# Designing an antibody against a Uma2 family endonuclease

The surface this antibody Fv covers on its target, a Uma2 family endonuclease from Myxococcota, consists mostly of strands and adjoining loops, with hydrophobic side chains lying among charged ones.

Target sequence: MSEGARIRATYEDLLSLPPNVKGEILDGVLYTQPKPRFRHMRTATILGGNLSSPFDSGWTGPGGWWIVVEPGIELPDSPEVSPDIAGWRRERMPEPPEDVPITIVPDWVCEIFSPSTRNYDQRVKKPFYAKHGVSYLWFIDPEARLLTAHRLVNGRFQEIGIWGDDDHARIEPFDSVELSLSAIWIPAKD

Starting design: VH: QVQLVQSEAEVKKPGSSVKVSCKASGGKVKLDRLSWVRQAPGQGLEWMGGILFYFEDANYAQKFQGRVTITADKSTSTAYMELSSLRSEDTAVYYCARRGKRNKNISDNGFSYWGQGTLVTVSS VL: DIQMTQSPSSLSASVGDRVTITCRASQSVRYMLNWYQQKPGKAPKLLIYAADNLESGVPSRFSGSGSGTDFTLTISSLQPEDFATYYCQQSYSAGWTFGQGTKVEIK

Predicted structure:
Amino acid sequence: MSEGARIRATYEDLLSLPPNVKGEILDGVLYTQPKPRFRHMRTATILGGNLSSPFDSGWTGPGGWWIVVEPGIELPDSPEVSPDIAGWRRERMPEPPEDVPITIVPDWVCEIFSPSTRNYDQRVKKPFYAKHGVSYLWFIDPEARLLTAHRLVNGRFQEIGIWGDDDHARIEPFDSVELSLSAIWIPAKD
Amino acid sequence: QVQLVQSEAEVKKPGSSVKVSCKASGGKVKLDRLSWVRQAPGQGLEWMGGILFYFEDANYAQKFQGRVTITADKSTSTAYMELSSLRSEDTAVYYCARRGKRNKNISDNGFSYWGQGTLVTVSS
Amino acid sequence: DIQMTQSPSSLSASVGDRVTITCRASQSVRYMLNWYQQKPGKAPKLLIYAADNLESGVPSRFSGSGSGTDFTLTISSLQPEDFATYYCQQSYSAGWTFGQGTKVEIK
Repeated sequence: MSEGARIRATYEDLLSLPPNVKGEILDGVLYTQPKPRFRHMRTATILGGNLSSPFDSGWTGPGGWWIVVEPGIELPDSPEVSPDIAGWRRERMPEPPEDVPITIVPDWVCEIFSPSTRNYDQRVKKPFYAKHGVSYLWFIDPEARLLTAHRLVNGRFQEIGIWGDDDHARIEPFDSVELSLSAIWIPAKD
Repeated sequence: QVQLVQSEAEVKKPGSSVKVSCKASGGKVKLDRLSWVRQAPGQGLEWMGGILFYFEDANYAQKFQGRVTITADKSTSTAYMELSSLRSEDTAVYYCARRGKRNKNISDNGFSYWGQGTLVTVSS
Repeated sequence: DIQMTQSPSSLSASVGDRVTITCRASQSVRYMLNWYQQKPGKAPKLLIYAADNLESGVPSRFSGSGSGTDFTLTISSLQPEDFATYYCQQSYSAGWTFGQGTKVEIK
């Protein structure tokens, strides 16, 4: 029954997935997850908006970034990497890419957990991002109302902090702006 | 009023294991990573690893990888550090420690809170 | 791992003296360096975090400075309760490491 080794995945394997399934290919291995639910999508939308205004458009802050929700990224042997949100400093990507997928590794990645993806994000995606030199990694658990942030140092992610609930925080690499974390959660039902 | 209370001192034989507990109270345990730091007699301080209570997610210093296991029981707010294959040079005071929480433009903090320490003596 | 080297390893001083302890990292730790005081039989006590920030409840005679690889703890006017061992600690890279300690003794 068990073969011990997987056949290397291709884009065609992604195309054959059912419509309710999201796929990624990391180091030749196909990973699949259910599509995200409202809580996950809303957290991504609000956080993306709150970062885009000061750091992408620069209307409320210094600019200097591209902030993109659900980008498709291609890296060596990894034709479909799909973080929930990613950021690039504009000096590393001075021209916005006209074609997909994006082939430049992000400077910042945020993964937003769903119940089915937390172990995958921490055990598979975290070391994958470290290997490719992603400088900053955030994990957000909307159910736990928890954010953990990490900085890449000497090939490994160092946890820089933990925030949650109604905390106000300045979090690298976006620490020039104070985030109100209460905004990114679904309001609690009493 | 954050408090960290550790288990009692132990005397162990070489080759055995020890499991030290640290009960956390006060503050928001959910937002804590609790670390273990040891100090051999007359020596400096050595970080061993830590655990985030909510996810029971442990990390380890490379020196201790494979010999130390850090676990937590979030229902009792208690963390455990188990060190196996004990040798005489493992005789030390073992501390649990926790970072302070800052609402500042500084992401890193020192260890603001420490347990009382647990002496583990390894002798034949 | 980033090695942290303190100087001196020990010193003798009198009450009222200005005391300076240095800490050098084997590579840059930016501002992510902490200072602790430890008295015999007691757990360490945080004095300074992030190079130059005074922990709540710590007397203003303690100060920290430096960035990158070179850091200094200064006690402006040594008091009787300040005779202890002092440690620096980097929190920049995983595998957080401490200096070997500096013992400050009464002359």

All structures and outcomes here are computed predictions, untested by experiment. Numbering is sequential along each chain, not a standard antibody scheme. Binder residues are labelled heavy-chain or light-chain; all others are the target's. Each step is compared with the reference, the best design so far.

## Step 1

Mutating heavy-chain aspartate 108 to tyrosine, light-chain arginine 30 to tryptophan and light-chain serine 91 to leucine greatly reduces predicted binding. Light-chain Arg30 forms a salt bridge with Glu172, though it lies near the like-charged Arg151; the other two only graze the target. Lost charge or added bulk could be responsible, but the mutant cannot be placed reliably.

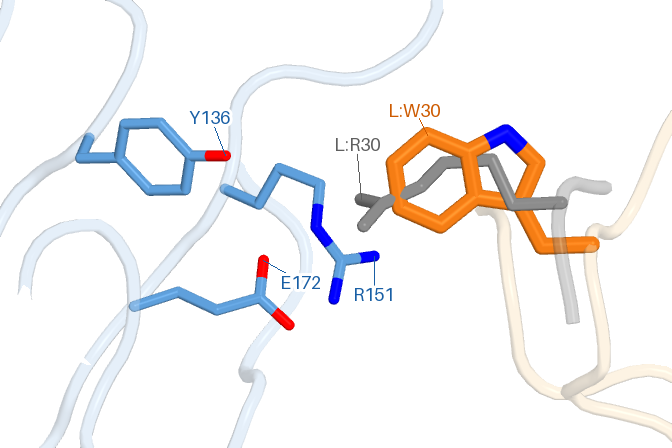
Light-chain arginine 30 to tryptophan near Tyr136, Arg151 and Glu172, with the old side chain gray, the new one orange and target residues blue. Here and below, any dashes link polar atoms that lie close in one sampled model; the text follows the consensus of the predictions, so the two can differ.

## Step 2

Light-chain serine 93 to aspartate improves predicted binding. The serine brushes Val153, Asn154 and Gln158, whereas the aspartate rests against Val153, and light-chain Ser91 gains a backbone hydrogen bond to Gln158. The slightly longer side chain may seat this loop better. This design becomes the reference.

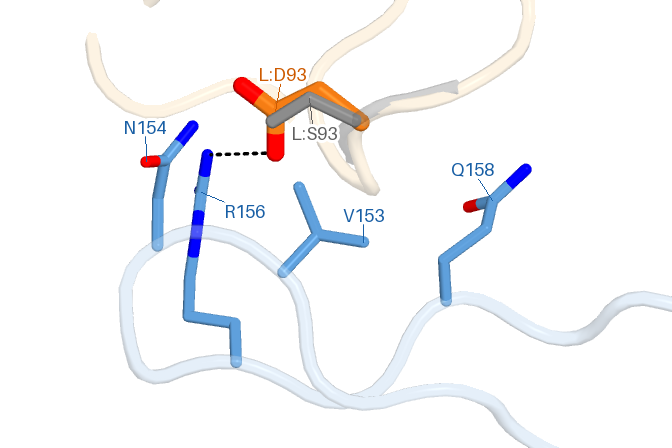
Light-chain serine 93 to aspartate, with Val153, Asn154, Arg156 and Gln158.

## Step 3

With heavy-chain tyrosine 54 to valine, light-chain methionine 32 to asparagine and light-chain tyrosine 92 to lysine, predicted binding is sharply reduced. The original side chains cover, respectively, Ala144 and Leu146, Arg151, and Arg151 and Val153. No dependable pose emerges, perhaps because packing surface is lost and lysine brings positive charge toward Arg151.

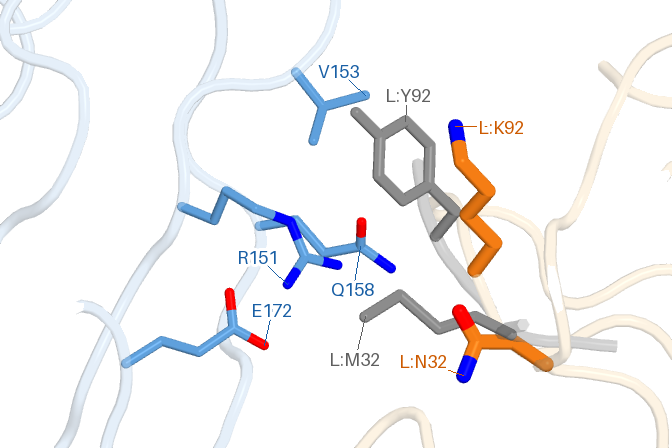
Light-chain tyrosine 92 to lysine and methionine 32 to asparagine, with Arg151, Val153, Gln158 and Glu172.

## Step 4

Heavy-chain leucine 31 to isoleucine, heavy-chain leucine 52 to phenylalanine and light-chain tyrosine 92 to lysine greatly reduce predicted binding. In the reference both leucines meet Ile162, and heavy-chain Leu31 also meets Leu146. The mutant's placement is uncertain. The lysine, shared with step 3, is a suspect, but reshaping the hydrophobic contacts could also hurt.

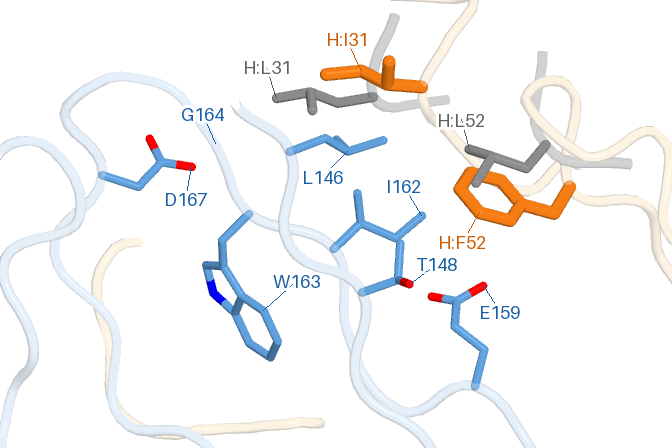
Heavy-chain leucine 31 to isoleucine and leucine 52 to phenylalanine, with Leu146, Ile162 and neighbors.

## Step 5

Predicted binding is much reduced by heavy-chain arginine 102 to glycine, light-chain tyrosine 92 to leucine and light-chain aspartate 93 to tryptophan. The arginine only skims Trp163, while both light-chain residues lie against Val153. Disturbing that patch is a plausible cause, though without a trustworthy pose the mutations cannot be separated.

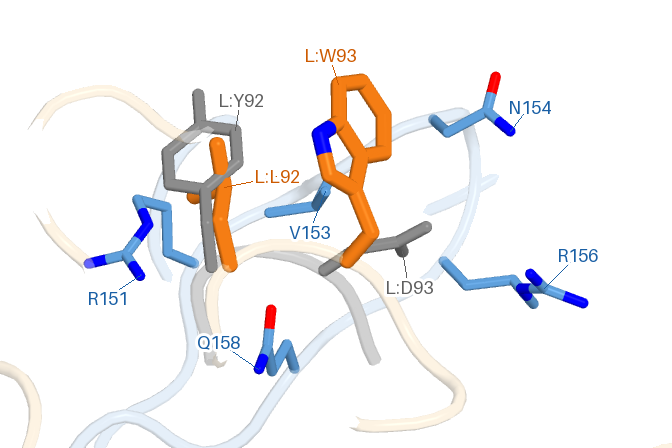
Light-chain aspartate 93 to tryptophan and tyrosine 92 to leucine, with Arg151, Val153 and neighbors.

## Step 6

Heavy-chain phenylalanine 55 to tyrosine, light-chain tyrosine 92 to phenylalanine and light-chain alanine 94 to threonine together improve predicted binding. Heavy-chain Tyr55 gives up Phe113 but stays against Arg118, Asp141 and Leu146, adding a hydrogen bond to Asp141. Heavy-chain Asp57 gains a salt bridge with Arg118.

Light-chain Phe92 keeps Val153 but loses Arg151 in this model. Light-chain Thr94 trades the alanine's packing against Arg156 and Gln158 for backbone and side-chain hydrogen bonds to Gln158, which loses its bonds to light-chain Ser91 and Trp96. The new hydroxyls may help, though no mutation is tested alone. All three enter the reference.

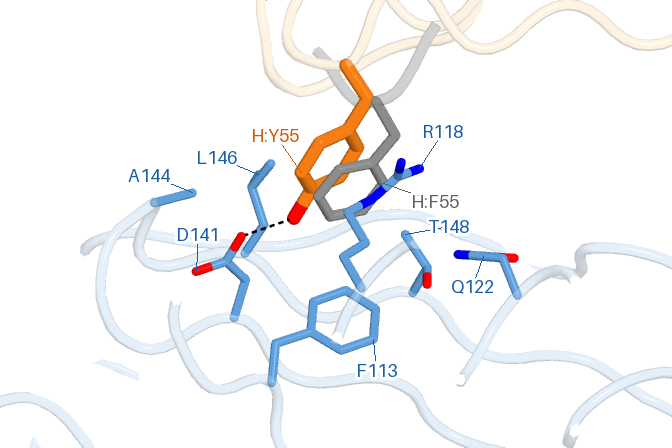
Heavy-chain phenylalanine 55 to tyrosine, with Phe113, Arg118, Asp141, Leu146 and neighbors.

## Step 7

Three heavy-chain mutations, asparagine 105 to glycine, isoleucine 106 to valine and serine 107 to histidine, leave predicted binding essentially unchanged. Glycine loses most of the contact with Arg170, valine loses a faint one with Ile160, and histidine settles against Trp163. Gains and losses may cancel, and the reference stays.

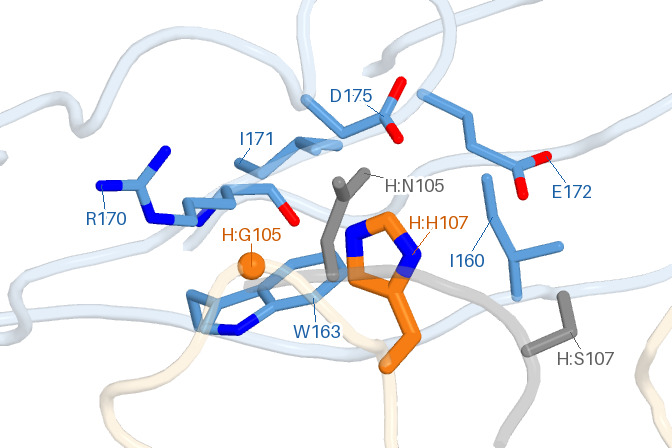
Heavy-chain serine 107 to histidine and asparagine 105 to glycine near Trp163 and Arg170, with the old binder laid onto the new pose.

## Step 8

Predicted binding is improved by heavy-chain lysine 28 to arginine, lysine 30 to arginine and asparagine 109 to glutamine. Heavy-chain Arg28 pairs with Asp165 and Asp167, where lysine paired with Asp165 and Asp166, and adds a hydrogen bond to the Gly164 backbone. Heavy-chain Arg30 retains the bonds to Asp165 and the Ala144 backbone. Neither residue at heavy-chain position 109 makes lasting contact.

Elsewhere, heavy-chain Leu31 reaches Gly164, and heavy-chain Lys104 and Asn105 gain hydrogen bonds to Arg170. Arginine's broad, donor-rich tip may suit the acidic loop, but credit belongs to the set, which is carried forward.

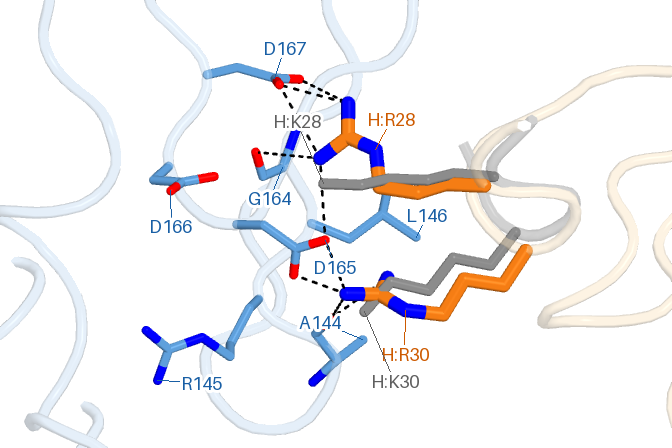
Heavy-chain lysines 28 and 30 to arginine, with Ala144, Gly164, Asp165, Asp167 and neighbors.

## Step 9

Combining heavy-chain arginine 28 to serine, light-chain arginine 30 to valine and light-chain serine 91 to tryptophan strongly reduces predicted binding. The salt bridges these arginines made to Asp165, Asp167 and Glu172 disappear, as do the hydrogen bonds to Arg170. The tryptophan finds Ile160, apparently too little compensation.

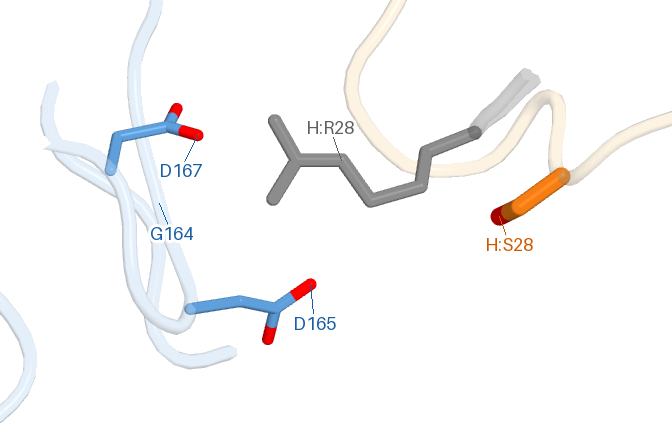
Heavy-chain arginine 28 to serine, with Gly164, Asp165 and Asp167.

## Step 10

Heavy-chain arginines 30 and 33 to glutamine, with light-chain phenylalanine 92 to aspartate, greatly reduce predicted binding. Neutral glutamine cannot reproduce the salt bridges to Asp165 and Glu159, and aspartate lacks the ring that covers Val153 and, in the current reference, Arg151. Any of these could matter, as no reliable pose is found.

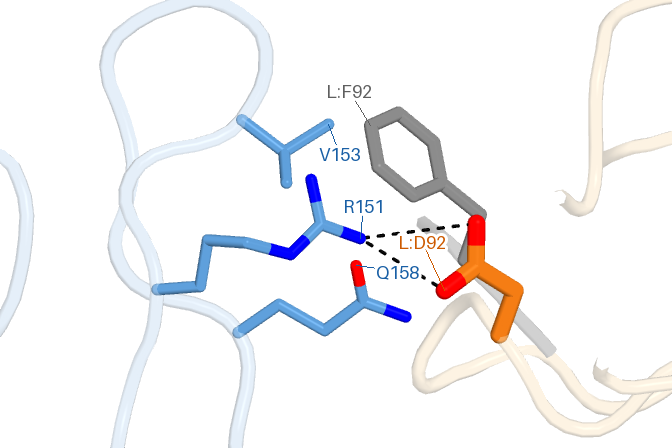
Light-chain phenylalanine 92 to aspartate, with Arg151, Val153 and Gln158.

## Step 11

Predicted binding is severely reduced by heavy-chain leucine 31 to serine, lysine 104 to arginine and aspartate 108 to phenylalanine. Serine cannot match the leucine's packing against Leu146, Trp163 and Gly164. Arginine loses the lysine's hold on His168 and the Arg170 backbone, and phenylalanine forfeits the salt bridge that aspartate now makes with Arg151. The pose shifts, and new contacts with Ile160, Ile162 and Trp163 seem not to compensate.

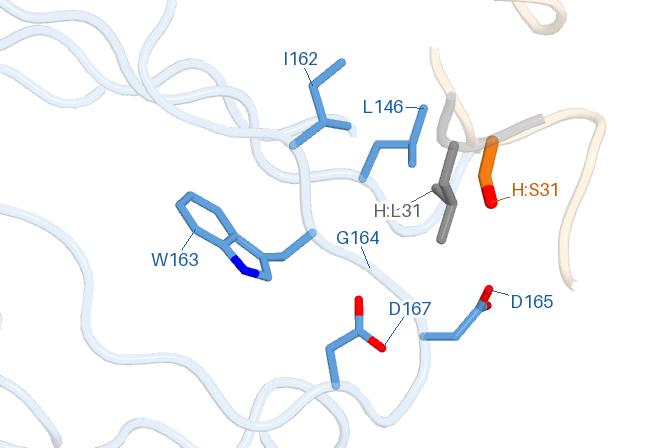
Heavy-chain leucine 31 to serine, with Leu146, Trp163, Gly164 and neighbors.

## Step 12

On its own, heavy-chain aspartate 108 to threonine greatly reduces predicted binding. The Arg151 salt bridge goes, and the loop loses Arg170 while picking up Asp167, Glu172 and Glu159. The aspartate probably helps position this loop, consistent with the losses when tyrosine or phenylalanine replaces it alongside other mutations.

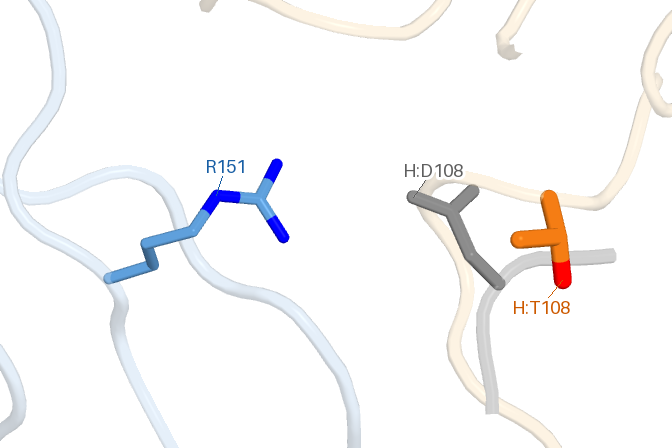
Heavy-chain aspartate 108 to threonine, with Arg151.

## Step 13

Heavy-chain arginine 28 to serine, heavy-chain arginine 33 to lysine and light-chain serine 91 to alanine reduce predicted binding. Serine again loses the acidic loop. Lysine keeps the Glu159 salt bridge and also meets Ile162, while alanine, like the serine it replaces, hardly reaches Arg151. Either arginine replacement could be costly.

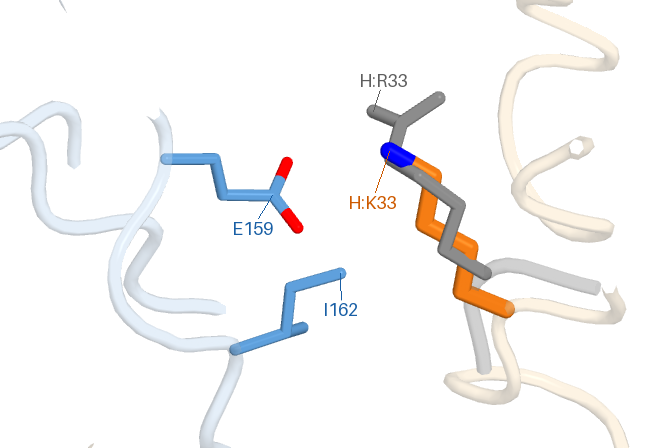
Heavy-chain arginine 33 to lysine, with Glu159 and Ile162.

## Step 14

Predicted binding is also reduced by heavy-chain arginine 33 to lysine alone. The Glu159 salt bridge survives, but packing against that residue is lost, along with the bonds from heavy-chain Asn105 to Arg170 and heavy-chain Asp108 to Arg151. Arginine's shape therefore seems to matter as well as its charge. This mutation could account for the loss in step 13.

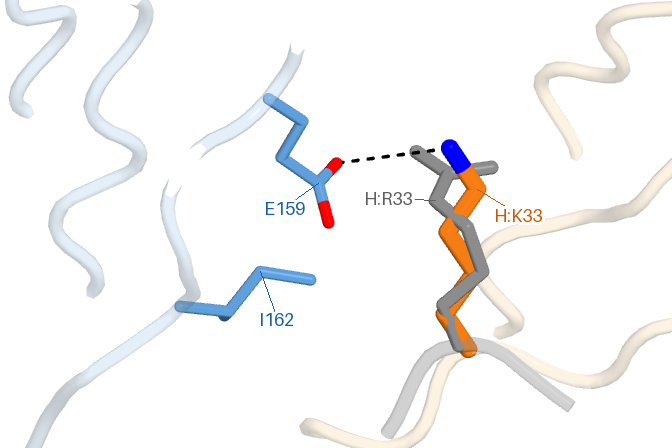
Heavy-chain arginine 33 to lysine, shown beside Glu159 and Ile162.

## Step 15

Light-chain aspartate 93 to proline sharply reduces predicted binding. The aspartate touches Val153 and, in this reference, hydrogen-bonds to Asn154; proline lies against Gln158 instead. Heavy-chain contacts with Glu159 and Arg170 also suffer, suggesting that the rigid ring alters the loop and the antibody's seating.

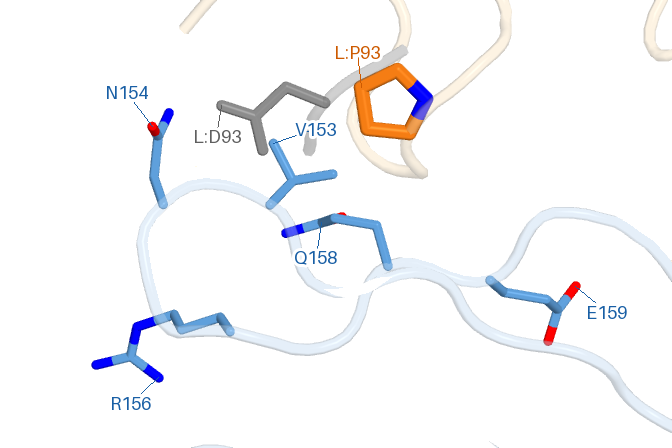
Light-chain aspartate 93 to proline, with Val153, Asn154, Gln158 and neighbors.

## Step 16

With heavy-chain arginine 33 to tyrosine, predicted binding is greatly reduced. Tyrosine loses Glu159 and only brushes Ile162, and the backbone bond from heavy-chain Lys104 to Arg170 disappears. That lysine costs less here suggests positive charge supplies part of arginine's value.

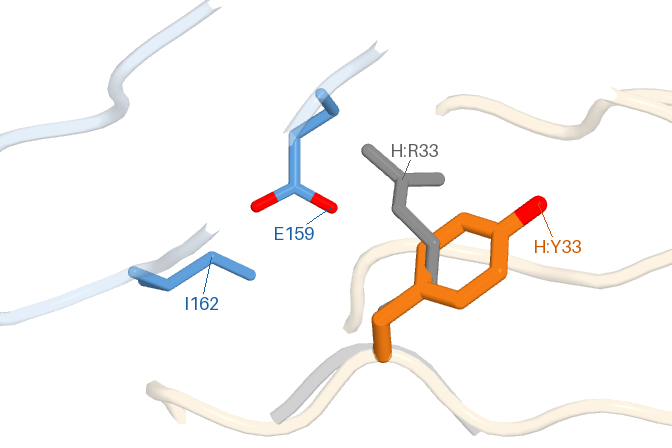
Heavy-chain arginine 33 to tyrosine, with Glu159 and Ile162.

## Step 17

Heavy-chain tyrosine 54 to tryptophan, lysine 104 to arginine and serine 107 to asparagine reduce predicted binding. Tryptophan keeps Ala144 but loses Leu146, and asparagine preserves contact with Trp163. Arginine leaves His168 and Arg170 to pair with Glu178, and heavy-chain Asn105 loses its Arg170 hydrogen bond. New salt bridges, including heavy-chain Arg99 to Glu159, apparently do not offset these losses.

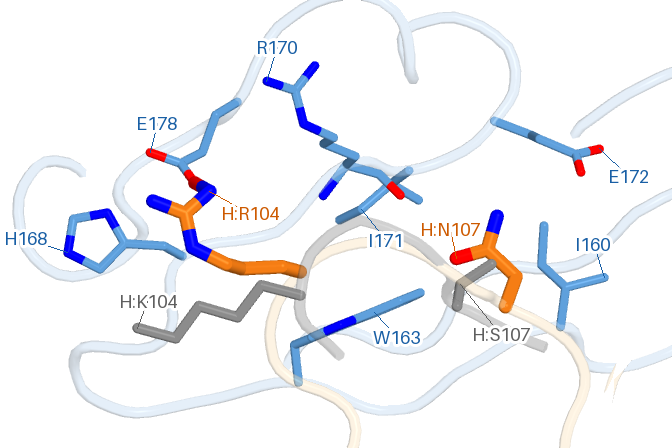
Heavy-chain lysine 104 to arginine and serine 107 to asparagine, with Trp163, His168, Arg170, Glu178 and neighbors.

## What the target wants from a binder

The best design is the reference from step 8, which also carries the mutations of steps 2 and 6. Its modelled interface is confident, and its predicted binding is greatly improved over the start.

Final design: VH: QVQLVQSEAEVKKPGSSVKVSCKASGGRVRLDRLSWVRQAPGQGLEWMGGILFYYEDANYAQKFQGRVTITADKSTSTAYMELSSLRSEDTAVYYCARRGKRNKNISDQGFSYWGQGTLVTVSS VL: DIQMTQSPSSLSASVGDRVTITCRASQSVRYMLNWYQQKPGKAPKLLIYAADNLESGVPSRFSGSGSGTDFTLTISSLQPEDFATYYCQQSFDTGWTFGQGTKVEIK

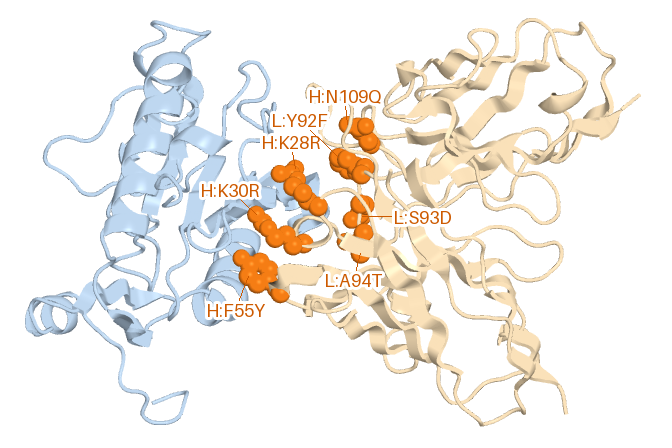
The final complex, with the target pale blue, the binder pale orange and side chains that differ from the start as orange spheres.

The predictions favor complementary charges. Single mutations most clearly support heavy-chain Arg33 against Glu159, heavy-chain Asp108 against Arg151, and light-chain Asp93 beside Val153 and Asn154. Grouped mutations suggest arginines at heavy-chain positions 28 and 30 for the loop around Asp165, and at light-chain position 30 for Glu172.

They also favor, on grouped evidence, hydrophobic cover of Leu146 by heavy-chain Leu31 and Tyr54, an aromatic ring at light-chain position 92 over Val153, and hydroxyls at heavy-chain position 55 and light-chain position 94 for Asp141 and Gln158.

They argue against neutralizing the paired charges, placing proline at light-chain position 93, or pulling the heavy-chain loop off Arg170. Nor are lysine and arginine interchangeable: the preferred design has arginine at heavy-chain position 33 but lysine at heavy-chain position 104.